# Changes to a nanobody directed at yeast RAM2

The starting design was a 123-residue nanobody modelled against a helical surface of Saccharomyces cerevisiae RAM2, the alpha subunit shared by protein farnesyltransferase and geranylgeranyltransferase type-1. All structures and shifts in binding described here were computed, and none was checked by experiment.

Target sequence: MEEYDYSDVKPLPIETDLQDELCRIMYTEDYKRLMGLARALISLNELSPRALQLTAEIIDVAPAFYTIWNYRFNIVRHMMSESEDTVLYLNKELDWLDEVTLNNPKNYQIWSYRQSLLKLHPSPSFKRELPILKLMIDDDSKNYHVWSYRKWCCLFFSDFQHELAYASDLIETDIYNNSAWTHRMFYWVNAKDVISKVELADELQFIMDKIQLVPQNISPWTYLRGFQELFHDRLQWDSKVVDFATTFIGDVLSLPIGSPEDLPEIESSYALEFLAYHWGADPCTRDNAVKAYSLLAIKYDPIRKNLWHHKINNLN

Starting nanobody sequence: EVQLVESGGGLVQAGGSLRLFCAASGFIFSIYAMAWLRQAPGKRREWVALITSGGSTDYADSVKDRFTISRDNAKNTVSLQMNSLKPEDTAIYFCARDLTTYYDSSGSEFDYWGQGTQVTVSS

Folding the sequences together gives this model.
Amino acid sequence: MEEYDYSDVKPLPIETDLQDELCRIMYTEDYKRLMGLARALISLNELSPRALQLTAEIIDVAPAFYTIWNYRFNIVRHMMSESEDTVLYLNKELDWLDEVTLNNPKNYQIWSYRQSLLKLHPSPSFKRELPILKLMIDDDSKNYHVWSYRKWCCLFFSDFQHELAYASDLIETDIYNNSAWTHRMFYWVNAKDVISKVELADELQFIMDKIQLVPQNISPWTYLRGFQELFHDRLQWDSKVVDFATTFIGDVLSLPIGSPEDLPEIESSYALEFLAYHWGADPCTRDNAVKAYSLLAIKYDPIRKNLWHHKINNLN
Amino acid sequence: EVQLVESGGGLVQAGGSLRLFCAASGFIFSIYAMAWLRQAPGKRREWVALITSGGSTDYADSVKDRFTISRDNAKNTVSLQMNSLKPEDTAIYFCARDLTTYYDSSGSEFDYWGQGTQVTVSS
């Protein structure tokens, strides 16, 4: 890091009410100096290499401070317009941001700033984004901000060519990863204007195969329900998915509802929930839905019994 | 600032060996694939070898079984061991950062290059 001379700059003190000053008594002298310099340079509208470096130092100690991110963006926009190679300038800024991201994995302002850089970039590249995205998802496969940024990239670049395979790989690594299942749905909703019957059949098979491996996994059951809701008029799967789901509950629907001790174990309470939802949508099968919700409330998911009673009430 | 600095080039007789090194700085080295390319006089730059962030390797047919690419993530270096050198291996060798090896090697894209190191193989 270069050391810049700020001897010509008079730091501006923190101007807060008395109560705020008392709450901020724990600020270090270094922090107060950095912020004082920043206020001074902002007031002077200085868009310079030393101002850029100052914002990096402040982000290192206070990465959630929105005003400093906005000031840095203004400096970058000004300095890139004077650069002989605008693409190289912005690529260097993105490389710096990768380092900040590694050191601040849960800071969402980084991703908002990154979007702003890509919108400014004369030749942005989705391929350049993939290494840092992979690193951050490998570190925390449920990081909502990183997944949101990846979805934004797909839409911004209009590029979904790798997303189905990527979601598949993550599901193979951890079949319980709901973020990967959600991203797979994002692909089907956004990537194609027309989905073929072969593609839909292959997707149903994928879902059923994953359910068969771990029947008590909520993610593929929720995915199946959502997929069926979105593509219902094109699927005509109703008997196939009902027959499939039924295999996970045995004959429990043919038994009288007694005490929980009289009911058998089942392979999946989520299968029972799926069937209840499916049957509740059709007046001809609503009695089956009421029974399935009752069984969930009594034995197979009693922790959520108030939800199941609410579902029954809405059917009647 | 991203920098890639090649070293280890020189003059060697045919059948000899050289080891090239590339020192990388200014980026998170461990998450990027790295490549060696070369350019002979009057020819287009050609791909030689690739090593992914995970350590998987791939080679051009012309150097397969003679060259070995490796990386040291602790030292931020990639190296190319070149054995059984031929006069046609004479070229400037470049280290490059490769963006596309995570998903599709057929779409390799290099965004940073070193200045290169000269390798000359005499007959």

Residues were numbered sequentially along each chain, not by an antibody scheme. In the binder's CDR1, Ile28 lay against target Asp98, Glu99 and Leu102, Ile31 covered target Pro131 and Leu135, and Tyr32 hydrogen-bonded to target Asp98. In CDR3, Arg97 and Asp111 formed salt bridges with target Asp95 and Arg128, respectively, while Tyr103 rested on target Leu130, His162 and Tyr166. Each design was made from the best so far, called the baseline, and compared with it.

(1) Changing binder Ile28 to Leu, Ser30 to Lys and Asp58 to Tyr decreased predicted affinity. Leu28 kept target Asp98 and Leu102 but lost Glu99, Lys30 reached target Leu102, and position 58 stayed off the interface. The binder's Glu1 lost its salt bridge to target Lys92, and Val2 left target Asp95. These losses may have outweighed new packing elsewhere in the loops. The starting design remained the baseline.

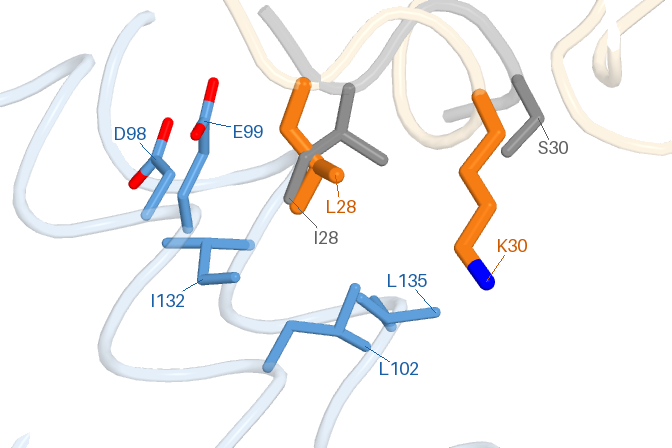
Ile28 to Leu and Ser30 to Lys, with old side chains in gray, new ones in orange, and target Asp98, Glu99, Leu102, Ile132 and Leu135 in blue. The close-ups each come from a single predicted structure, whose polar contacts are dashed; the text goes by what most predictions agree on, which may be fewer bonds.

(2) With Ser30 to Lys and Tyr32 to Trp, predicted affinity increased. Trp32 gave up the tyrosine's hydrogen bond to target Asp98 but kept Pro131 and added Arg128, while Lys30 only grazed target Leu135. A broad ring against proline and the arginine side chain may have been worth more than the hydrogen bond, although neither change was tested alone. Both were carried forward.

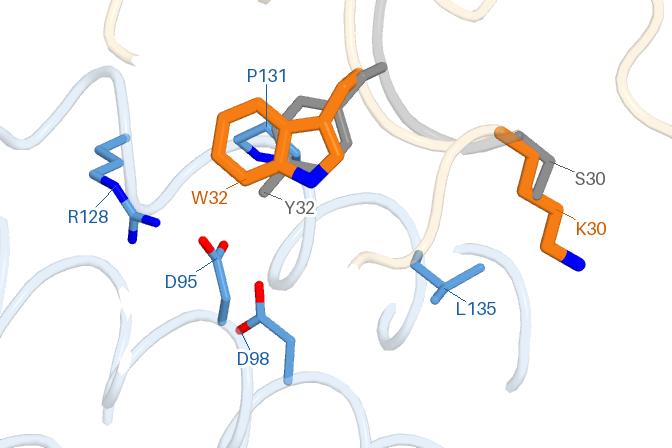
Tyr32 to Trp and Ser30 to Lys, with target Asp95, Asp98, Arg128, Pro131 and Leu135.

(3) Ile28 to Leu together with Thr52 to Arg caused a large decrease in predicted affinity. In the baseline, Ile28 lay against target Asp98, Glu99 and Leu102, and Thr52 had no lasting contact. The new design could not be placed reliably on the target, so its contacts offered no explanation. Neither change was kept.

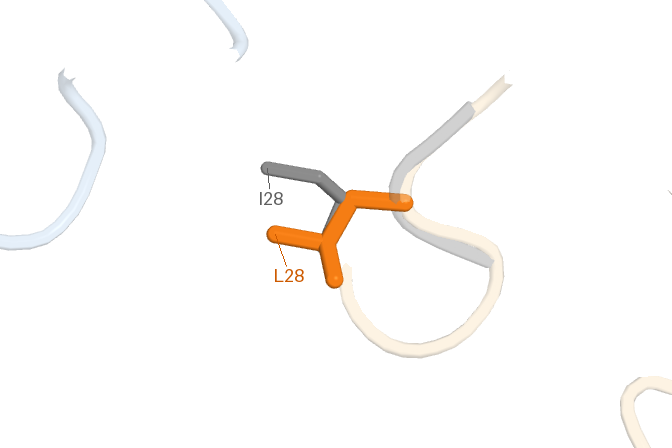
Ile28 to Leu, with the old binder laid onto the new pose and no target residue close enough to draw.

(4) The single change Gly54 to Glu increased predicted affinity slightly. The glycine had made no stable contact, whereas the glutamate just reached target Lys134. Weak attraction between opposite charges could account for the gain, even though binder Glu109 lost a salt bridge to target Lys127. Glu54 entered the baseline.

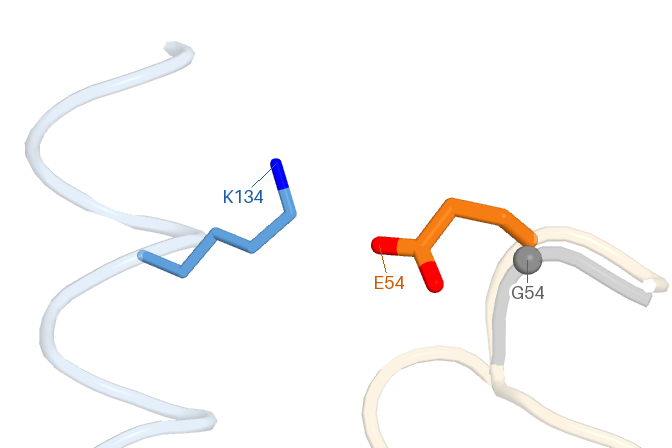
Gly54 to Glu, with target Lys134.

(5) Tyr102 to Pro gave a slight increase in predicted affinity. The tyrosine had only brushed target Lys134 and Asp169, and the proline had no steady partner. However, neighbouring Tyr103 gained a backbone hydrogen bond to target His162 and packing against Ala165, while binder Asp104 settled against target Lys127. Proline restricts the backbone and may have held CDR3 in a shape that presented these neighbours better. It was retained.

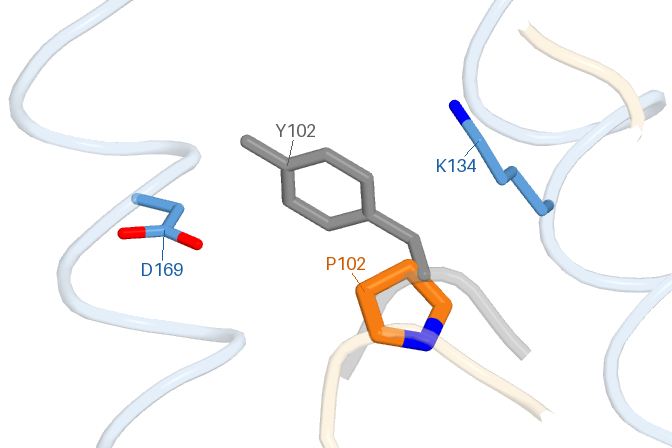
Tyr102 to Pro, with target Lys134 and Asp169.

(6) This design combined Ile31 to Gly, Trp32 to Met, Thr101 to Tyr, Asp104 to Asn and Glu109 to Trp, and predicted affinity decreased sharply. No dependable pose emerged. In the baseline, Ile31 and Trp32 had both packed against target Pro131, Thr101 had touched target Leu130, and Asp104 and Glu109 had been modelled in salt bridges with target Lys127. Removing nonpolar bulk from CDR1 and negative charge from CDR3 plausibly weakened both patches, but the effects could not be separated. The baseline stood.

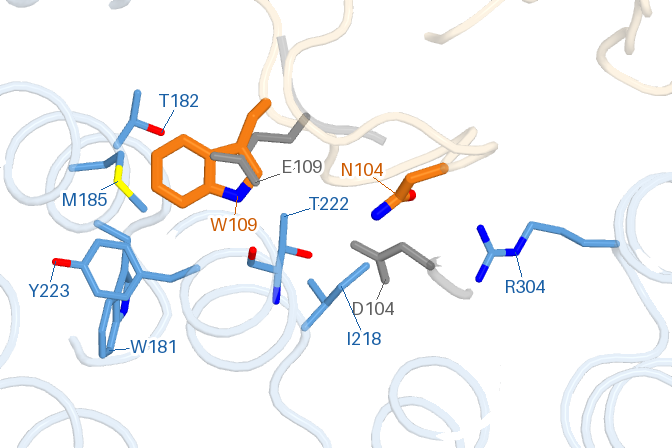
Glu109 to Trp and Asp104 to Asn, with the old binder laid onto the new pose beside target Trp181, Thr182, Met185, Ile218, Thr222, Tyr223 and Arg304.

(7) Gly26 to His, Ile31 to Lys, Arg97 to Asp and Tyr103 to Arg greatly decreased predicted affinity. The binder's placement became uncertain, leaving only the old contacts as a guide. Gly26 had skimmed target Asp95 and Arg97 had paired with it, so an aspartate at 97 would probably be repelled. Lys31 put a charge where isoleucine had met nonpolar target Pro131, Ile132 and Leu135. Arg103 removed the ring that had lain along target His162, Ala165, Tyr166 and Asp169. Any of these could have contributed, and all were discarded.

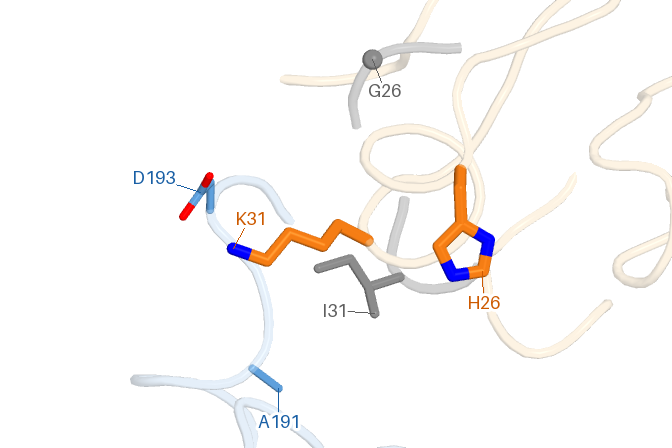
Ile31 to Lys and Gly26 to His, with the old binder laid onto the new pose beside target Ala191 and Asp193.

(8) After Ile28 to Leu, Thr52 to Arg, Asp58 to Tyr, Ser106 to Ile and Ser108 to Thr, predicted affinity increased. Leu28 touched the same target residues as isoleucine had, and the other changed positions stayed off the interface. Binder Tyr103 lost its backbone hydrogen bond to target His162 and its packing against Tyr166, so the contacts did not explain the gain. Leu28 and Arg52 had also appeared in design 3, suggesting that their effect depended on the surrounding sequence. All five changes were carried forward.

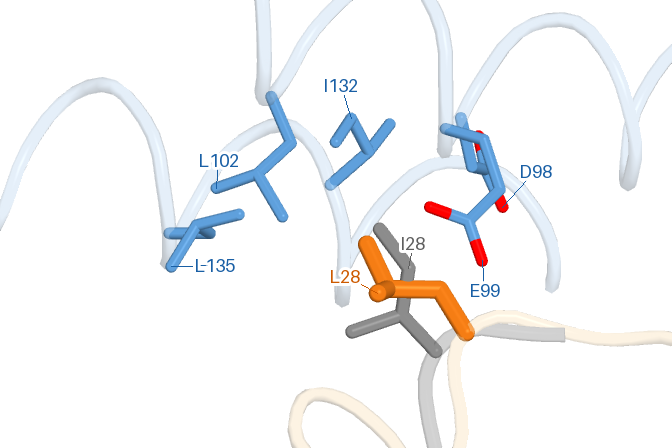
Ile28 to Leu, with target Asp98, Glu99, Leu102, Ile132 and Leu135.

(9) Glu54 to Gly, Ser105 to Ala and Ile106 to Leu left predicted affinity about the same. None of these positions held a stable contact before or after, including Glu54 in this baseline. Binder Tyr103 gained packing against target Tyr166 and Asp169, and binder Asp104 hydrogen-bonded to target His162, but Leu28 lost target Glu99. Gains and losses may have cancelled, and the baseline was kept.

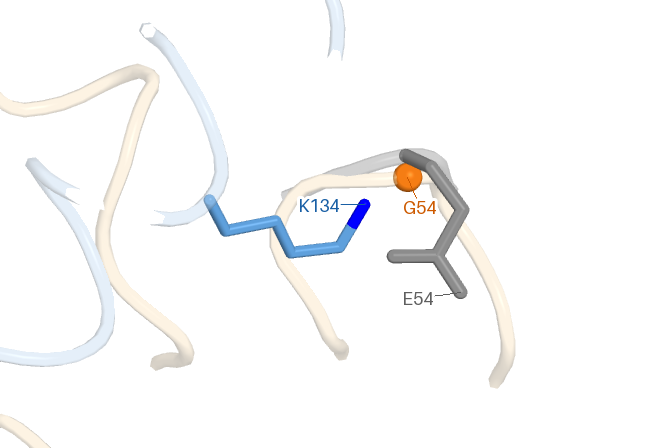
Glu54 to Gly, with target Lys134.

(10) Combining Leu50 to Thr with Ser105 to Ala and Ile106 to Leu increased predicted affinity slightly. The changed residues did not engage the target, yet binder Tyr103 and Asp104 made the same gains as in design 9, now with Leu28 still against target Glu99. The repetition suggested that the shared changes at 105 and 106 adjusted CDR3 indirectly. This design became the baseline.

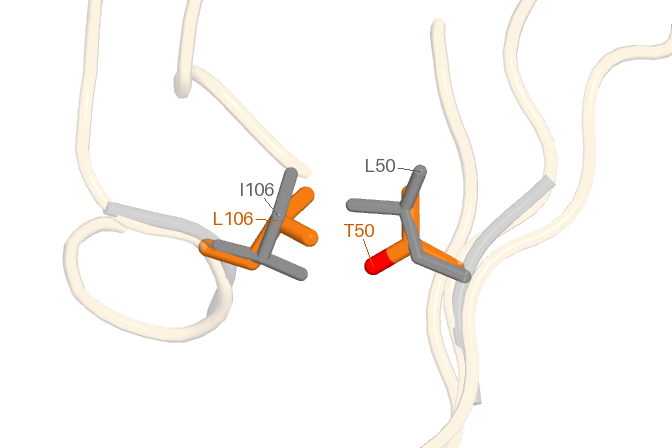
Leu50 to Thr and Ile106 to Leu, with no target residue close enough to draw.

(11) With Lys30 to Arg, Ala35 to Ser and Thr50 to Leu, predicted affinity was essentially unchanged. Arg30 lay against target Leu102, which lysine had only grazed, but binder Leu28 lost target Glu99. Positions 35 and 50 remained out of contact. The closer fit at 30 brought no net benefit in this combination, and the changes were dropped.

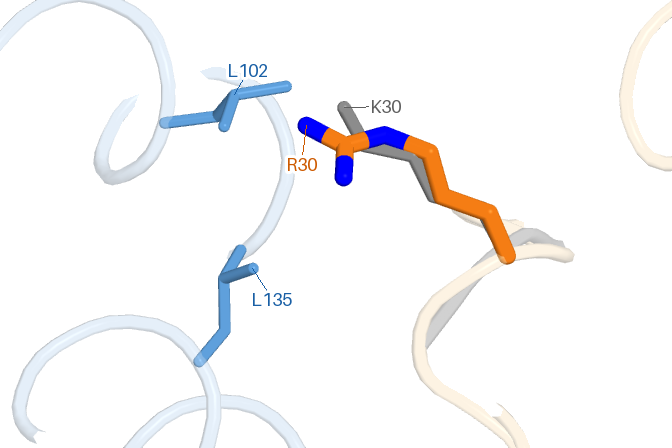
Lys30 to Arg, with target Leu102 and Leu135.

(12) Thr50 to Leu and Ala105 to Glu made no appreciable difference to predicted affinity. Neither position had a steady target partner. Binder Glu1 gained packing against target Lys92, while Leu28 lost target Glu99, and binder Leu99 and Asp111 lost their respective packing and salt bridge with target Arg128. That salt bridge therefore seemed dispensable. The baseline did not change.

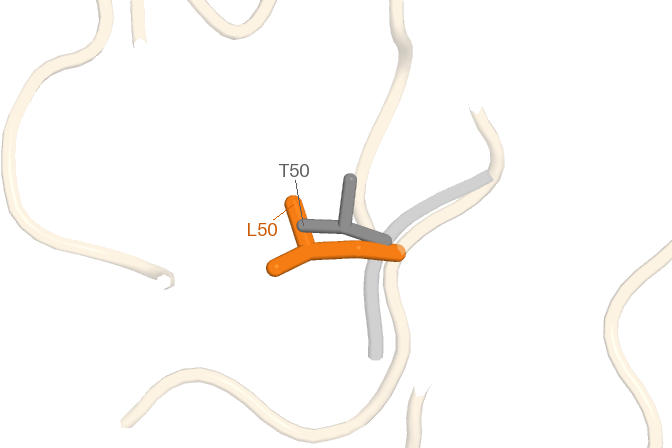
Thr50 to Leu, with no target residue near enough to show.

(13) When Ala35 to Asn joined Thr50 to Leu and Ala105 to Glu, predicted affinity stayed level with the baseline. All three positions lay outside the interface. Elsewhere, binder Leu28 gained a backbone hydrogen bond to target Glu99 and binder Leu99 met target Lys127, whereas Tyr103 left target Tyr166 and binder Tyr112 lost its hydrogen bond to target Asp95. The exchange appeared neutral, and the design was not adopted.

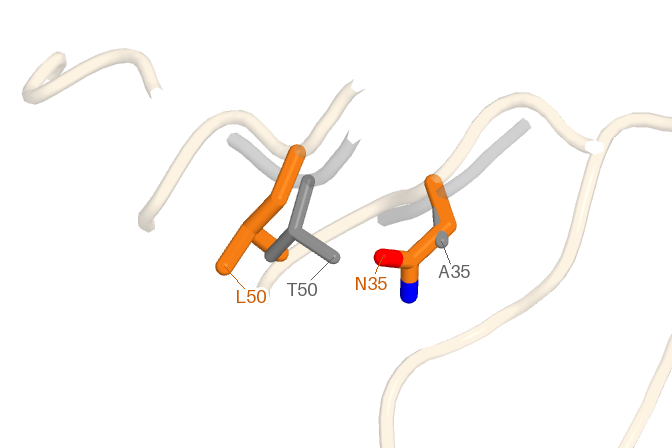
Ala35 to Asn and Thr50 to Leu, with no target residue in drawing range.

(14) Ala35 to Ser, Thr50 to Leu and Thr108 to Glu left predicted affinity roughly where it was. Neither the old nor the new residues contacted the target consistently, and the rest of the interface was unaltered. These positions appeared tolerant of the changes, and design 10 remained the baseline.

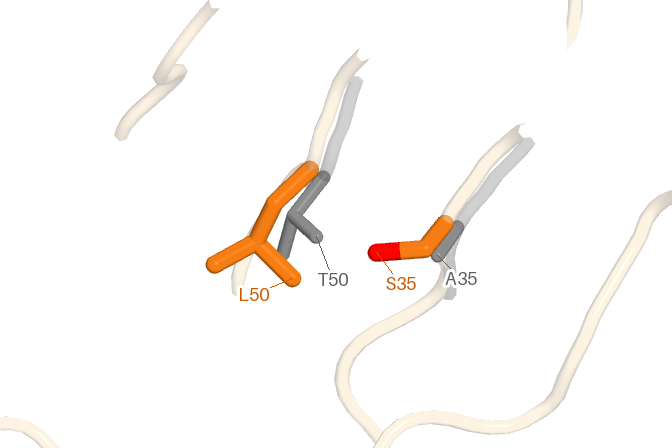
Ala35 to Ser and Thr50 to Leu, with no target residue close enough to draw.

(15) Trp32 to Phe, Ala35 to Ser, Thr50 to Leu and Ala105 to Glu produced a slight increase in predicted affinity. Phe32 preserved the packing against target Arg128 and Pro131 with a smaller ring. Binder Leu99 and Glu109 gained packing against target Lys127, and Glu1 reached target Leu88, although binder Asp111 lost its salt bridge and Tyr112 its hydrogen bond. The other three changes had appeared in neutral designs, which pointed toward Phe32 without isolating it. All four were kept.

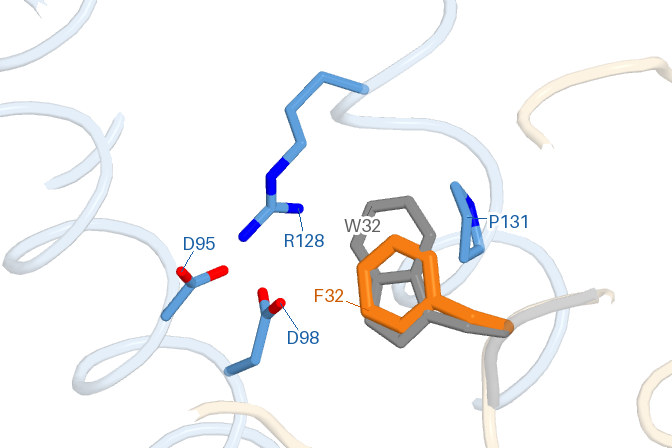
Trp32 to Phe, with target Asp95, Asp98, Arg128 and Pro131.

Design 15 was the best overall, with a confidently modelled interface and a large increase in predicted affinity over the start. It differed from the starting nanobody by Leu28, Lys30, Phe32, Ser35, Arg52, Glu54, Tyr58, Pro102, Glu105, Leu106 and Thr108.

Final nanobody sequence: EVQLVESGGGLVQAGGSLRLFCAASGFLFKIFAMSWLRQAPGKRREWVALIRSEGSTYYADSVKDRFTISRDNAKNTVSLQMNSLKPEDTAIYFCARDLTTPYDELGTEFDYWGQGTQVTVSS

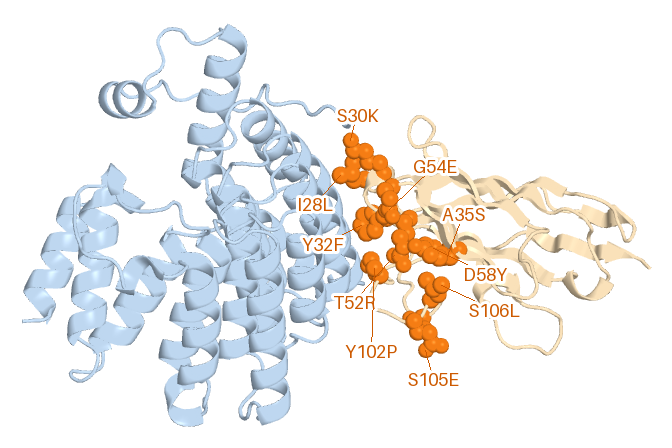
The final complex, with the target in pale blue, the binder in pale orange and side chains that differ from the start as orange spheres.

Against this target, the predictions favored a largely nonpolar CDR1 face: Leu or Ile at 28 beside target Leu102, Ile at 31 on target Pro131, Ile132 and Leu135, and Phe or Trp at 32 against target Arg128 and Pro131. In CDR3 they favored complementary charges, with Arg97 facing target Asp95 and acidic residues at 104 and 109 facing target Lys127. They also favored Tyr103 along the target helix from His162 to Asp169, preceded by a proline that probably shaped the loop. Binder positions 35, 50, 105 and 108 accepted more than one side chain. The changes to avoid, inferred from designs that altered several residues at once, were removing or charging the nonpolar side chain at 31, giving up the rings at 32 and 103, reversing the charge at 97, and neutralizing 104 and 109.